# Shaping a minibinder for a plasmid killer protein

The target is a bacterial plasmid maintenance system killer protein.

Target sequence: MHILYQTNWLKKACMNAAIARRLWGAPCAAKLAQRLDELEAAYVLADIRNLPGPKCHELAGSMSGMLSVHLSGGLRLVFEPADAIPPRKPDGGLDWTKVTAIRLLKVVDYH

Starting binder sequence: SEEELRRLLERLGKIFQKFYEAGKSQDFAGVMEEQAKKAGMSKADLYDELFSYLVDNGVSGPALYAFTNVAQNSQ

The predicted pose of the binder on its target:
């Protein structure tokens, strides 16, 4: 998929393993690199849904409309569809088969 | 100028460390807003410049992580 970044500092941190290790620790930095490879190789968001490691799911509450993938410990990578109007199924749910671009937003401790 | 920006970033880095050591990192957002306005820069651009400065000057991982939380909540 096409991967966009919300901020330039987040892009620098995701693309530089030394910065990622310093920010989030070595295990999390290694998982982040793996998740970015998986997300980039996916044709659509639906390709990620069944992978056991990412545990990709939609978020609720204040993060409604966002998704996350697991990194390490309690840390998750939060992102959203990059379309201005996210593609919807007839029932109103997000159509993961039509999401071809995402925007990375932040790394959070989601406990 | 580039030298003026570098001096600003050095001052902001020292101020951030004081806020971090005091456990008041989120209050640093007000300093960034004021200094961005004074410098004629967007907040996003000043956060990006200061992030790079902190990385280049060996700021501790926990302090840098605290800085990113301030940036995320301020943009």
């Amino acid at each position: 998929m096409h991967i966009l970044y919300q901020t330039n500092w987040l892009k620098k941190a995701c693309m530089n393993a030394a910065i990622a290790r310093r920010l989030w620790g070595a295990p999390c930095a290694a998982k982040l690199a793996q998740r970015l490879d998986e997300l980039e190789a996916a044709y659509v968001l639906a390709d990620i849904r069944n992978l056991p490691g990412p545990k990709c799911h939609e978020l609720a509450g204040s993060m409604s409309g966002m998704l996350s993938v697991h990194l390490s410990g309690g840390l998750r990578l939060v992102f959203e569809p990059a379309d201005a109007i996210p593609p919807r199924k007839p029932d109103g749910g997000l159509d993961w088969t039509k999401v071809t671009a995402i925007r990375l937003l932040k790394v959070v401790d989601y406990h | 100028s580039e030298e003026e920006l570098r001096r600003l970033l050095e001052r902001l880095g020292k101020i951030f460390q004081k806020f971090y050591e005091a456990g008041k990192s989120q209050d640093f957002a007000g300093v960034m807003e004021e200094q961005a306005k004074k410098a004629g820069m967007s907040k996003a651009d000043l956060y990006d410049e200061l992030f790079s400065y902190l990385v280049d000057n060996g700021v501790s991982g926990p302090a840098l992580y605290a800085f990113t939380n301030v940036a995320q909540n301020s943009q």

All structures, and the effect of every substitution on binding, are computed predictions rather than measurements.

## The surface around target Trp9 and Leu23

Q: In which direction does D48L/F51K/Q72T shift the starting binder's affinity?

A: Downward, by prediction. Originally, binder Asp48 hydrogen-bonds to the backbone of target Trp9, binder Phe51 and Gln72 lie against that tryptophan, and Gln72 also meets target Lys106. The mutant cannot be placed reliably, so no single substitution takes the blame. The starting sequence remains the working design, the best so far and the basis for each new mutant.

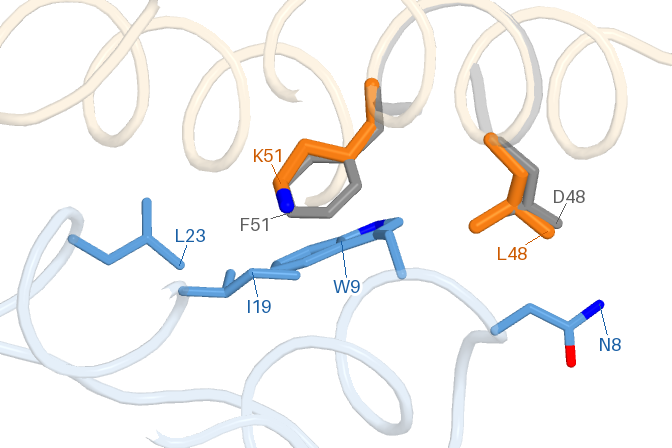
D48L/F51K laid onto the earlier pose near target Asn8 and Trp9, with old side chains gray, new ones orange and target residues blue. Each close-up shows one of several predicted models, with close polar atoms joined by dashes; some don't hold up in repeat predictions, and the text doesn't count them.

Q: Should the L64K mutant bind worse than the working design?

A: Yes, it is expected to. Binder Leu64 rests against target Arg22 and Leu23, whereas lysine yields no dependable binding geometry. A positive charge probably sits poorly beside an arginine and a hydrophobic leucine.

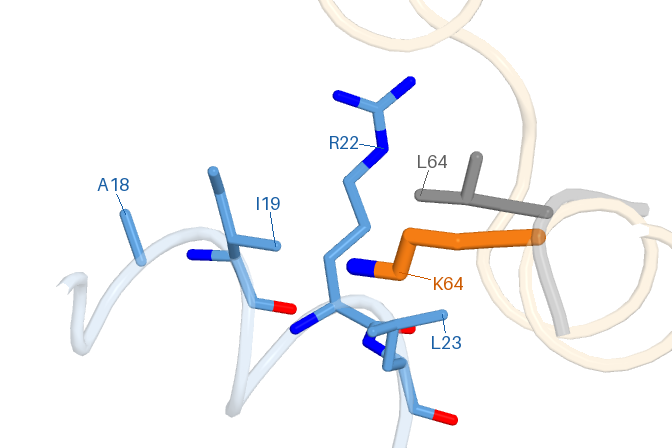
L64K overlaid on the earlier pose, beside target Arg22 and Leu23.

Q: Should Y65M/T68V be avoided?

A: Not necessarily; it is predicted to be about neutral. Binder Met65 touches target Leu23 and Trp24 as tyrosine does, and binder Val68 keeps threonine's contacts with target Trp9 and Leu23. Neither lost hydroxyl seems essential, but the pair is not carried forward.

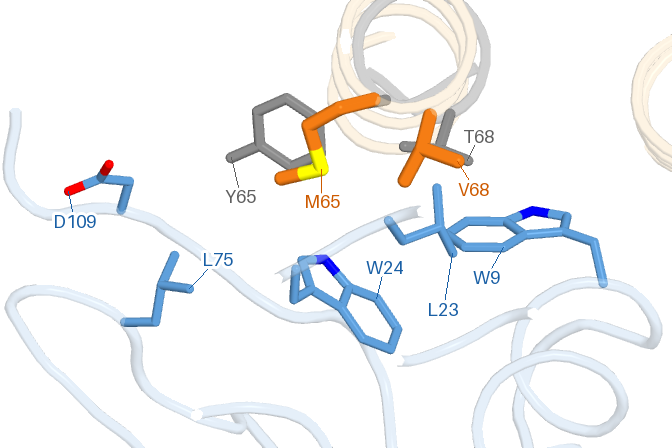
Y65M/T68V with target Trp9, Leu23 and Trp24.

Q: Which way does Y65F/T68E move affinity?

A: Down, in the prediction, and the binder's position becomes uncertain. Phenylalanine preserves the ring that meets target Leu23 and Trp24, so the likelier cause is binder Glu68, which would bring a charge against the nonpolar surfaces of target Trp9 and Leu23.

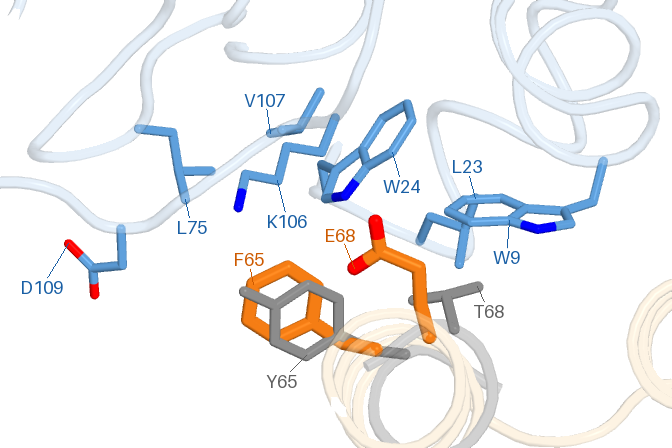
Y65F/T68E with target Trp9, Leu23, Trp24 and Asp109.

Q: Is F51I/S60R likely to bind less well than the working design?

A: Yes, modelled binding is weaker, with no trustworthy arrangement of the complex. Isoleucine removes the binder's flat ring from target Trp9, while arginine replaces a loop serine that grazes target Arg22. Lost packing or repulsion between arginines could each contribute.

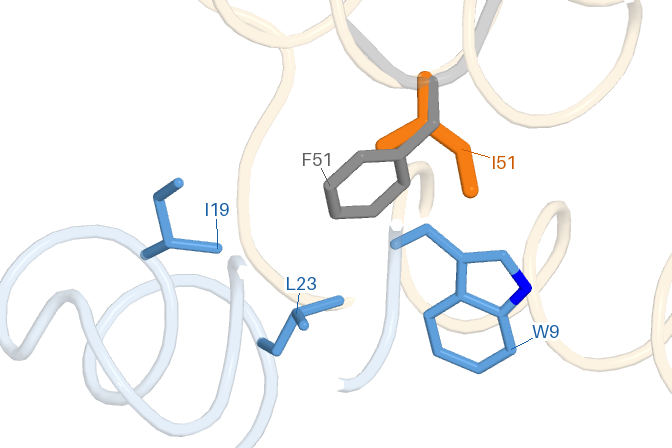
F51I overlaid on the earlier pose, near target Trp9, Ile19 and Leu23.

Q: Is L64Y a substitution to avoid?

A: Yes, predicted binding drops, and the binder has no clear placement. With both tyrosine and lysine faring worse, the patch formed by target Arg22 and Leu23 seems to prefer leucine's compact, nonpolar shape.

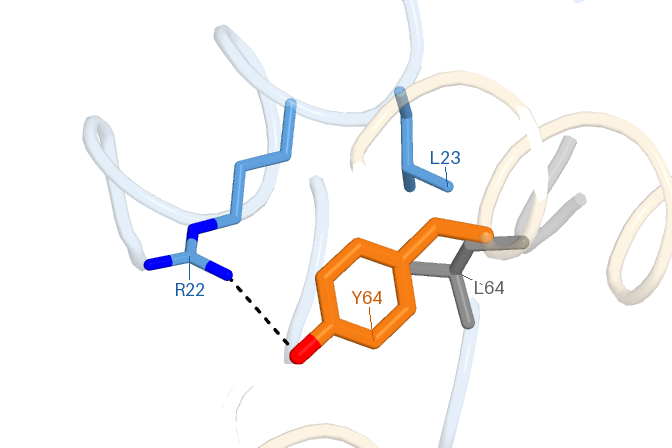
L64Y beside target Arg22 and Leu23.

Q: Where does affinity go with F51Y/L64Y?

A: It is computed to fall. The mutant repeats binder Tyr64 and adds a hydroxyl to the ring facing target Trp9. No reliable complex emerges, and since L64Y is unfavorable alone, the effect of F51Y stays unknown.

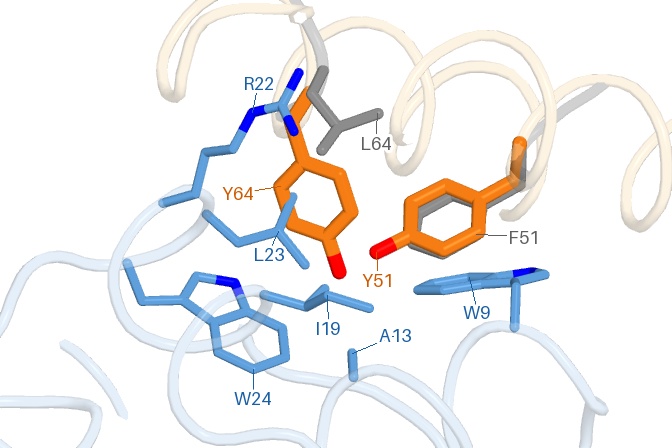
F51Y/L64Y overlaid on the earlier pose, with target Trp9, Arg22 and Leu23.

Q: Would F51I/S52R/G61S bind worse than the working design?

A: Yes, by prediction, and its docking is uncertain. Binder Ser52 hydrogen-bonds to target Lys12, so arginine there could set like charges together. The binder also loses its Phe51 ring and gains a side chain at position 61, next to target Arg22, so the causes cannot be separated.

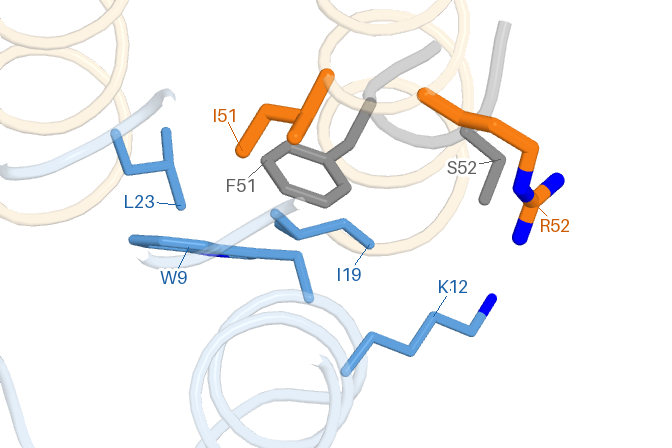
F51I/S52R with target Trp9, Lys12 and Ile19.

Q: Should a designer steer clear of F51W/L64K?

A: Yes, binding is expected to weaken, and no convincing pose appears. Binder Lys64 near target Arg22 could account for that alone, so this says little about a larger ring against target Trp9.

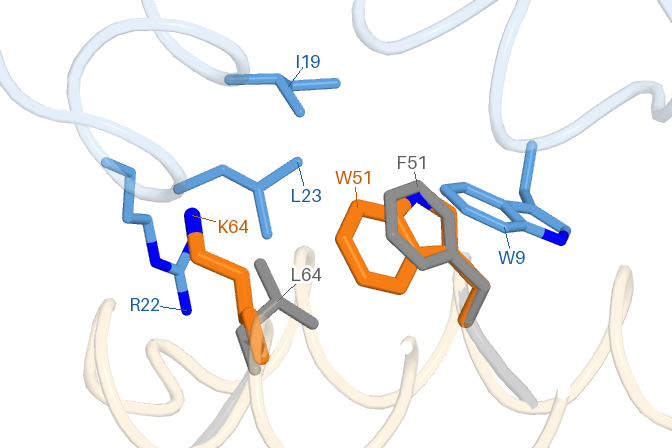
F51W/L64K overlaid on the earlier pose, near target Trp9, Arg22 and Leu23.

Q: In which direction does Y65S/T68F shift affinity?

A: Sharply upward, by prediction, and both substitutions enter the working design. Where binder Thr68 touches only target Trp9 and Leu23, Phe68 also reaches Leu10, Ala13 and Trp24, apparently filling a hydrophobic pocket. Binder Ser65 gives up target Trp24 but stays against Leu23 and hydrogen-bonds to its backbone. The smaller residue may make room for the larger, though neither is tested alone.

Nearby, binder Tyr47 gains contact with target Trp9 as binder Gln72 loses it. Binder Asp48 trades its bond to the Trp9 backbone for a salt bridge with target Lys12, which binder Phe51 now touches too.

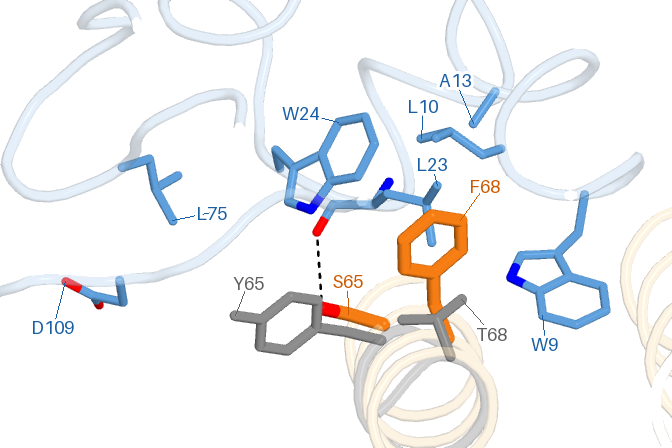
Y65S/T68F with target Trp9, Leu10, Ala13, Leu23 and Trp24.

Q: Should F51W bind worse than this new working design?

A: Yes, far worse in the prediction. Binder Phe51 nestles among target Trp9, Lys12 and Ile19, while the mutant cannot be positioned with confidence. Tryptophan's double ring is probably too large for that space.

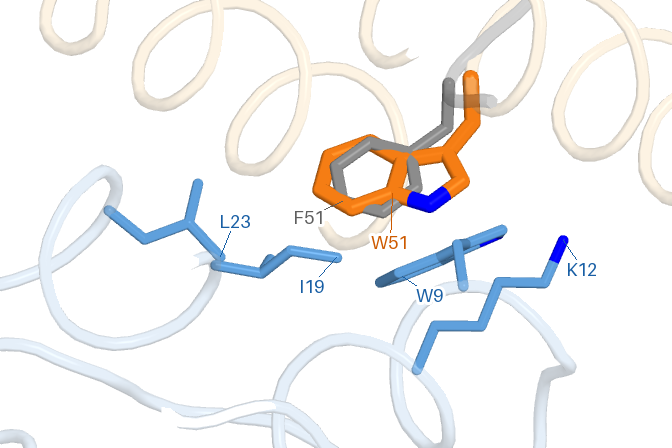
F51W among target Trp9, Lys12 and Ile19.

Q: Should Y47F/S65M/F68V be avoided?

A: Yes, computed binding falls steeply and the pose becomes unreliable. Valine is presumably too short to fill the pocket around binder Phe68, while methionine may forfeit the hydrogen bond to target Leu23. The hydroxyl lost from binder Tyr47, beside target Trp9, has an unknown share.

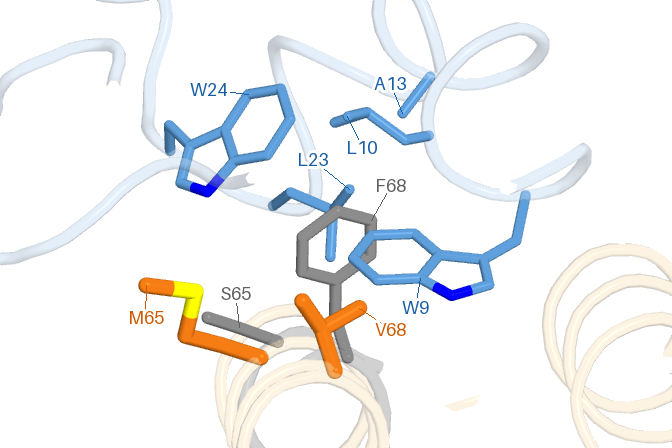
S65M/F68V with target Trp9, Leu10, Leu23 and Trp24.

## Around the loop facing target Arg22

Q: Which way does V59T move affinity?

A: Up, according to the prediction, so Thr59 joins the working design. Valine and threonine both hydrogen-bond to target Arg22 through the binder's backbone, so the contacts do not explain the gain. A similarly shaped but more polar side chain may suit this loop.

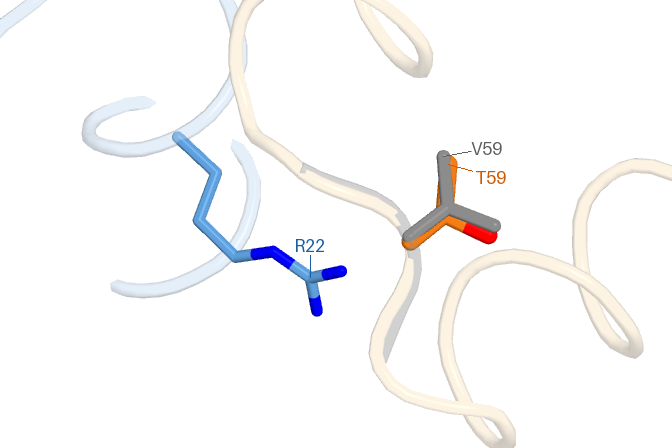
V59T beside target Arg22.

Q: Is A44I/T59E/S65F likely to bind less well than the working design?

A: Yes, weaker binding is predicted. Binder residue 44 still only brushes target Trp9, and Glu59 keeps the backbone bond to target Arg22. Binder Phe65 lies against target Leu23 and Trp24 but lacks serine's hydrogen bond, a plausible cost. Binder Gln75 also loses contact with target Thr7.

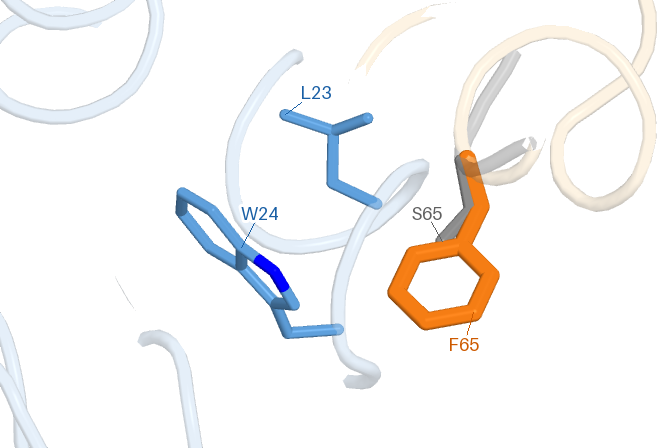
S65F with target Leu23 and Trp24.

Q: Is G61W a substitution to avoid?

A: Yes, modelled binding drops heavily. Binder Gly61 just skims target Arg22, and tryptophan leaves the complex without a credible arrangement. Light contact need not mean spare room: the bulky ring may clash, or the backbone may need glycine's flexibility.

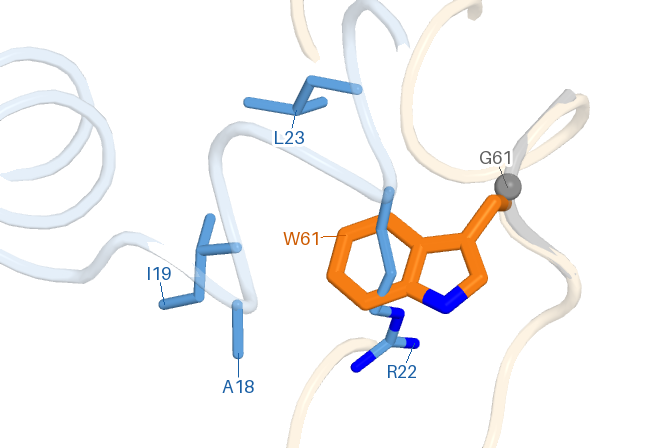
G61W overlaid on the earlier pose, near target Ala18, Ile19 and Arg22.

## The flanks at target Lys12 and Lys106

Q: Where does affinity go with A44L/D48K?

A: Far down, by prediction. Binder Leu44 makes fuller contact with target Trp9 than alanine does. However, binder Lys48, though still against target Asn8, cannot form aspartate's salt bridge to target Lys12, and binder Phe51 loses touch with target Ile19.

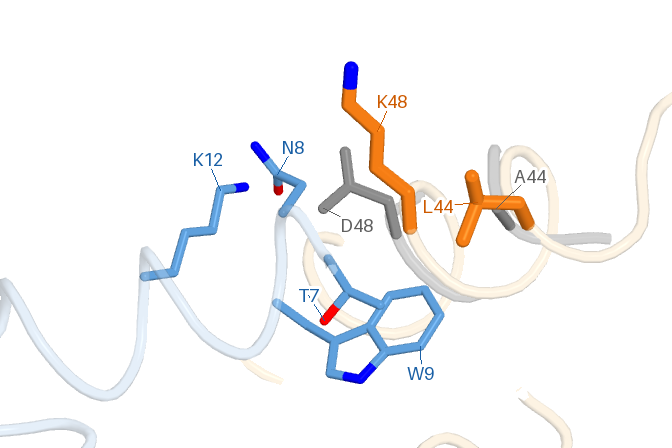
A44L/D48K with target Asn8, Trp9 and Lys12.

Q: Would D48K alone bind worse than the working design?

A: Yes, it is predicted to bind much worse. Contact with target Asn8 survives, but the salt bridge to target Lys12 disappears. The charge reversal is enough by itself for a large loss, probably because attraction turns into repulsion.

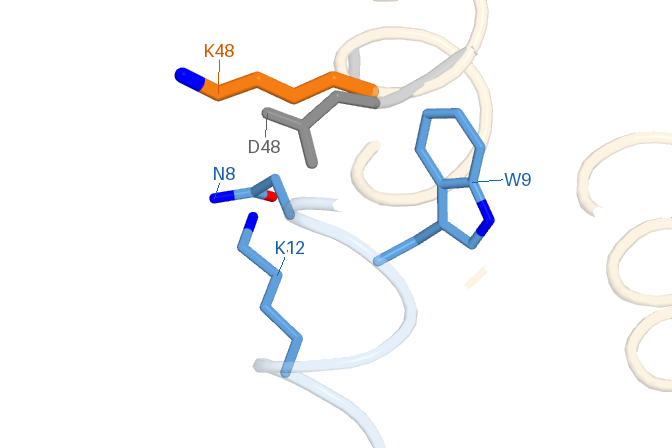
D48K near target Asn8, Trp9 and Lys12.

Q: Should E10K/A44L/S52D be avoided?

A: No, it boosts predicted binding, and all three are carried forward. Binder Leu44 settles against target Trp9, and binder Asp52 replaces serine's hydrogen bond to target Lys12 with a salt bridge. Binder residue 10 has no lasting target contact before or after. The added packing and charge pairing are both plausible contributors, but neither is isolated.

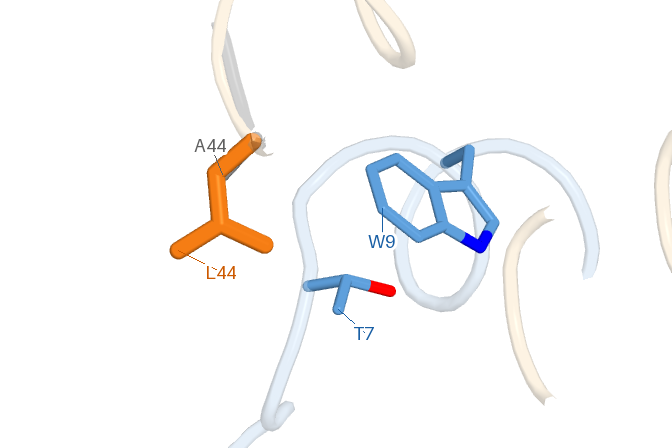
A44L with target Thr7 and Trp9.

Q: In which direction does L44V/N69F/Q72W shift affinity?

A: Steeply downward, in the prediction, with no dependable pose. Valine shortens the binder's reach toward target Trp9, and phenylalanine adds bulk where binder Asn69 grazes target Val107. Tryptophan replaces binder Gln72, which lies against target Lys106 and hydrogen-bonds to the Val107 backbone. Any of these could matter.

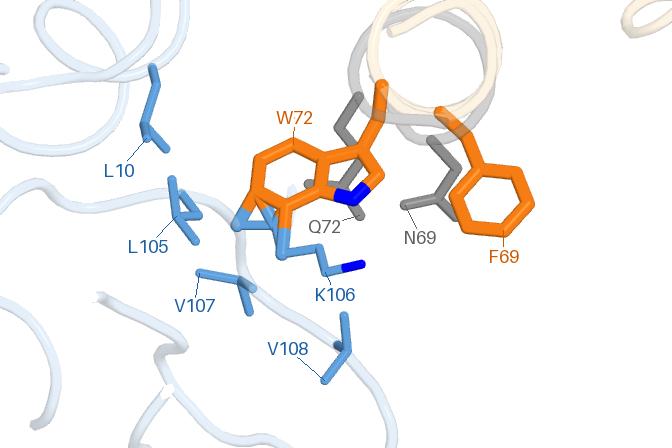
N69F/Q72W with target Lys106, Val107 and Val108.

## What this target wants

The best design overall carries E10K/A44L/S52D/V59T/Y65S/T68F. It is predicted to bind far better than the start, with a confidently modelled interface.

Final binder sequence: SEEELRRLLKRLGKIFQKFYEAGKSQDFAGVMEEQAKKAGMSKLDLYDELFDYLVDNGTSGPALSAFFNVAQNSQ

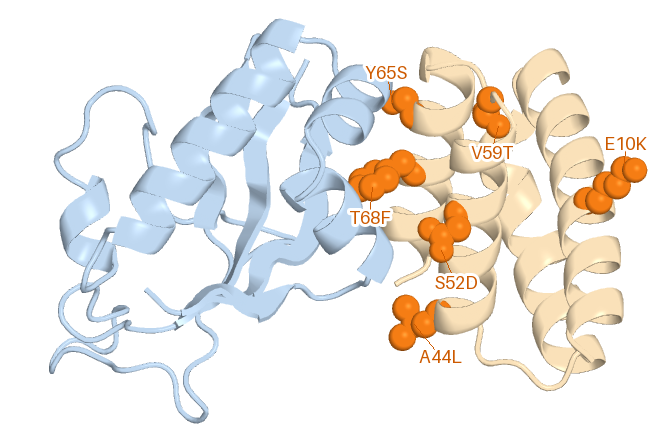
The final complex, with the target pale blue, the binder pale orange and side chains that differ from the start as orange spheres.

The predictions favor a closely fitted hydrophobic center. Binder Phe68 occupies the pocket of target Trp9, Leu10, Ala13, Leu23 and Trp24, paired with a small Ser65 that bonds to the target backbone. Binder Leu44, Tyr47, Phe51 and Ala71 surround target Trp9, while binder Leu64 covers target Arg22 and Leu23.

Around that center, they favor acidic residues facing target Lys12, clearly at binder position 48 and probably at 52. They also prefer threonine to valine at binder position 59, and the best design retains Gln72 against the target strand.

They disfavor lysine at binder positions 48 and 64, tyrosine at 64, and tryptophan at 51 or 61. Extra bulk appears to help only where the target has room to receive it.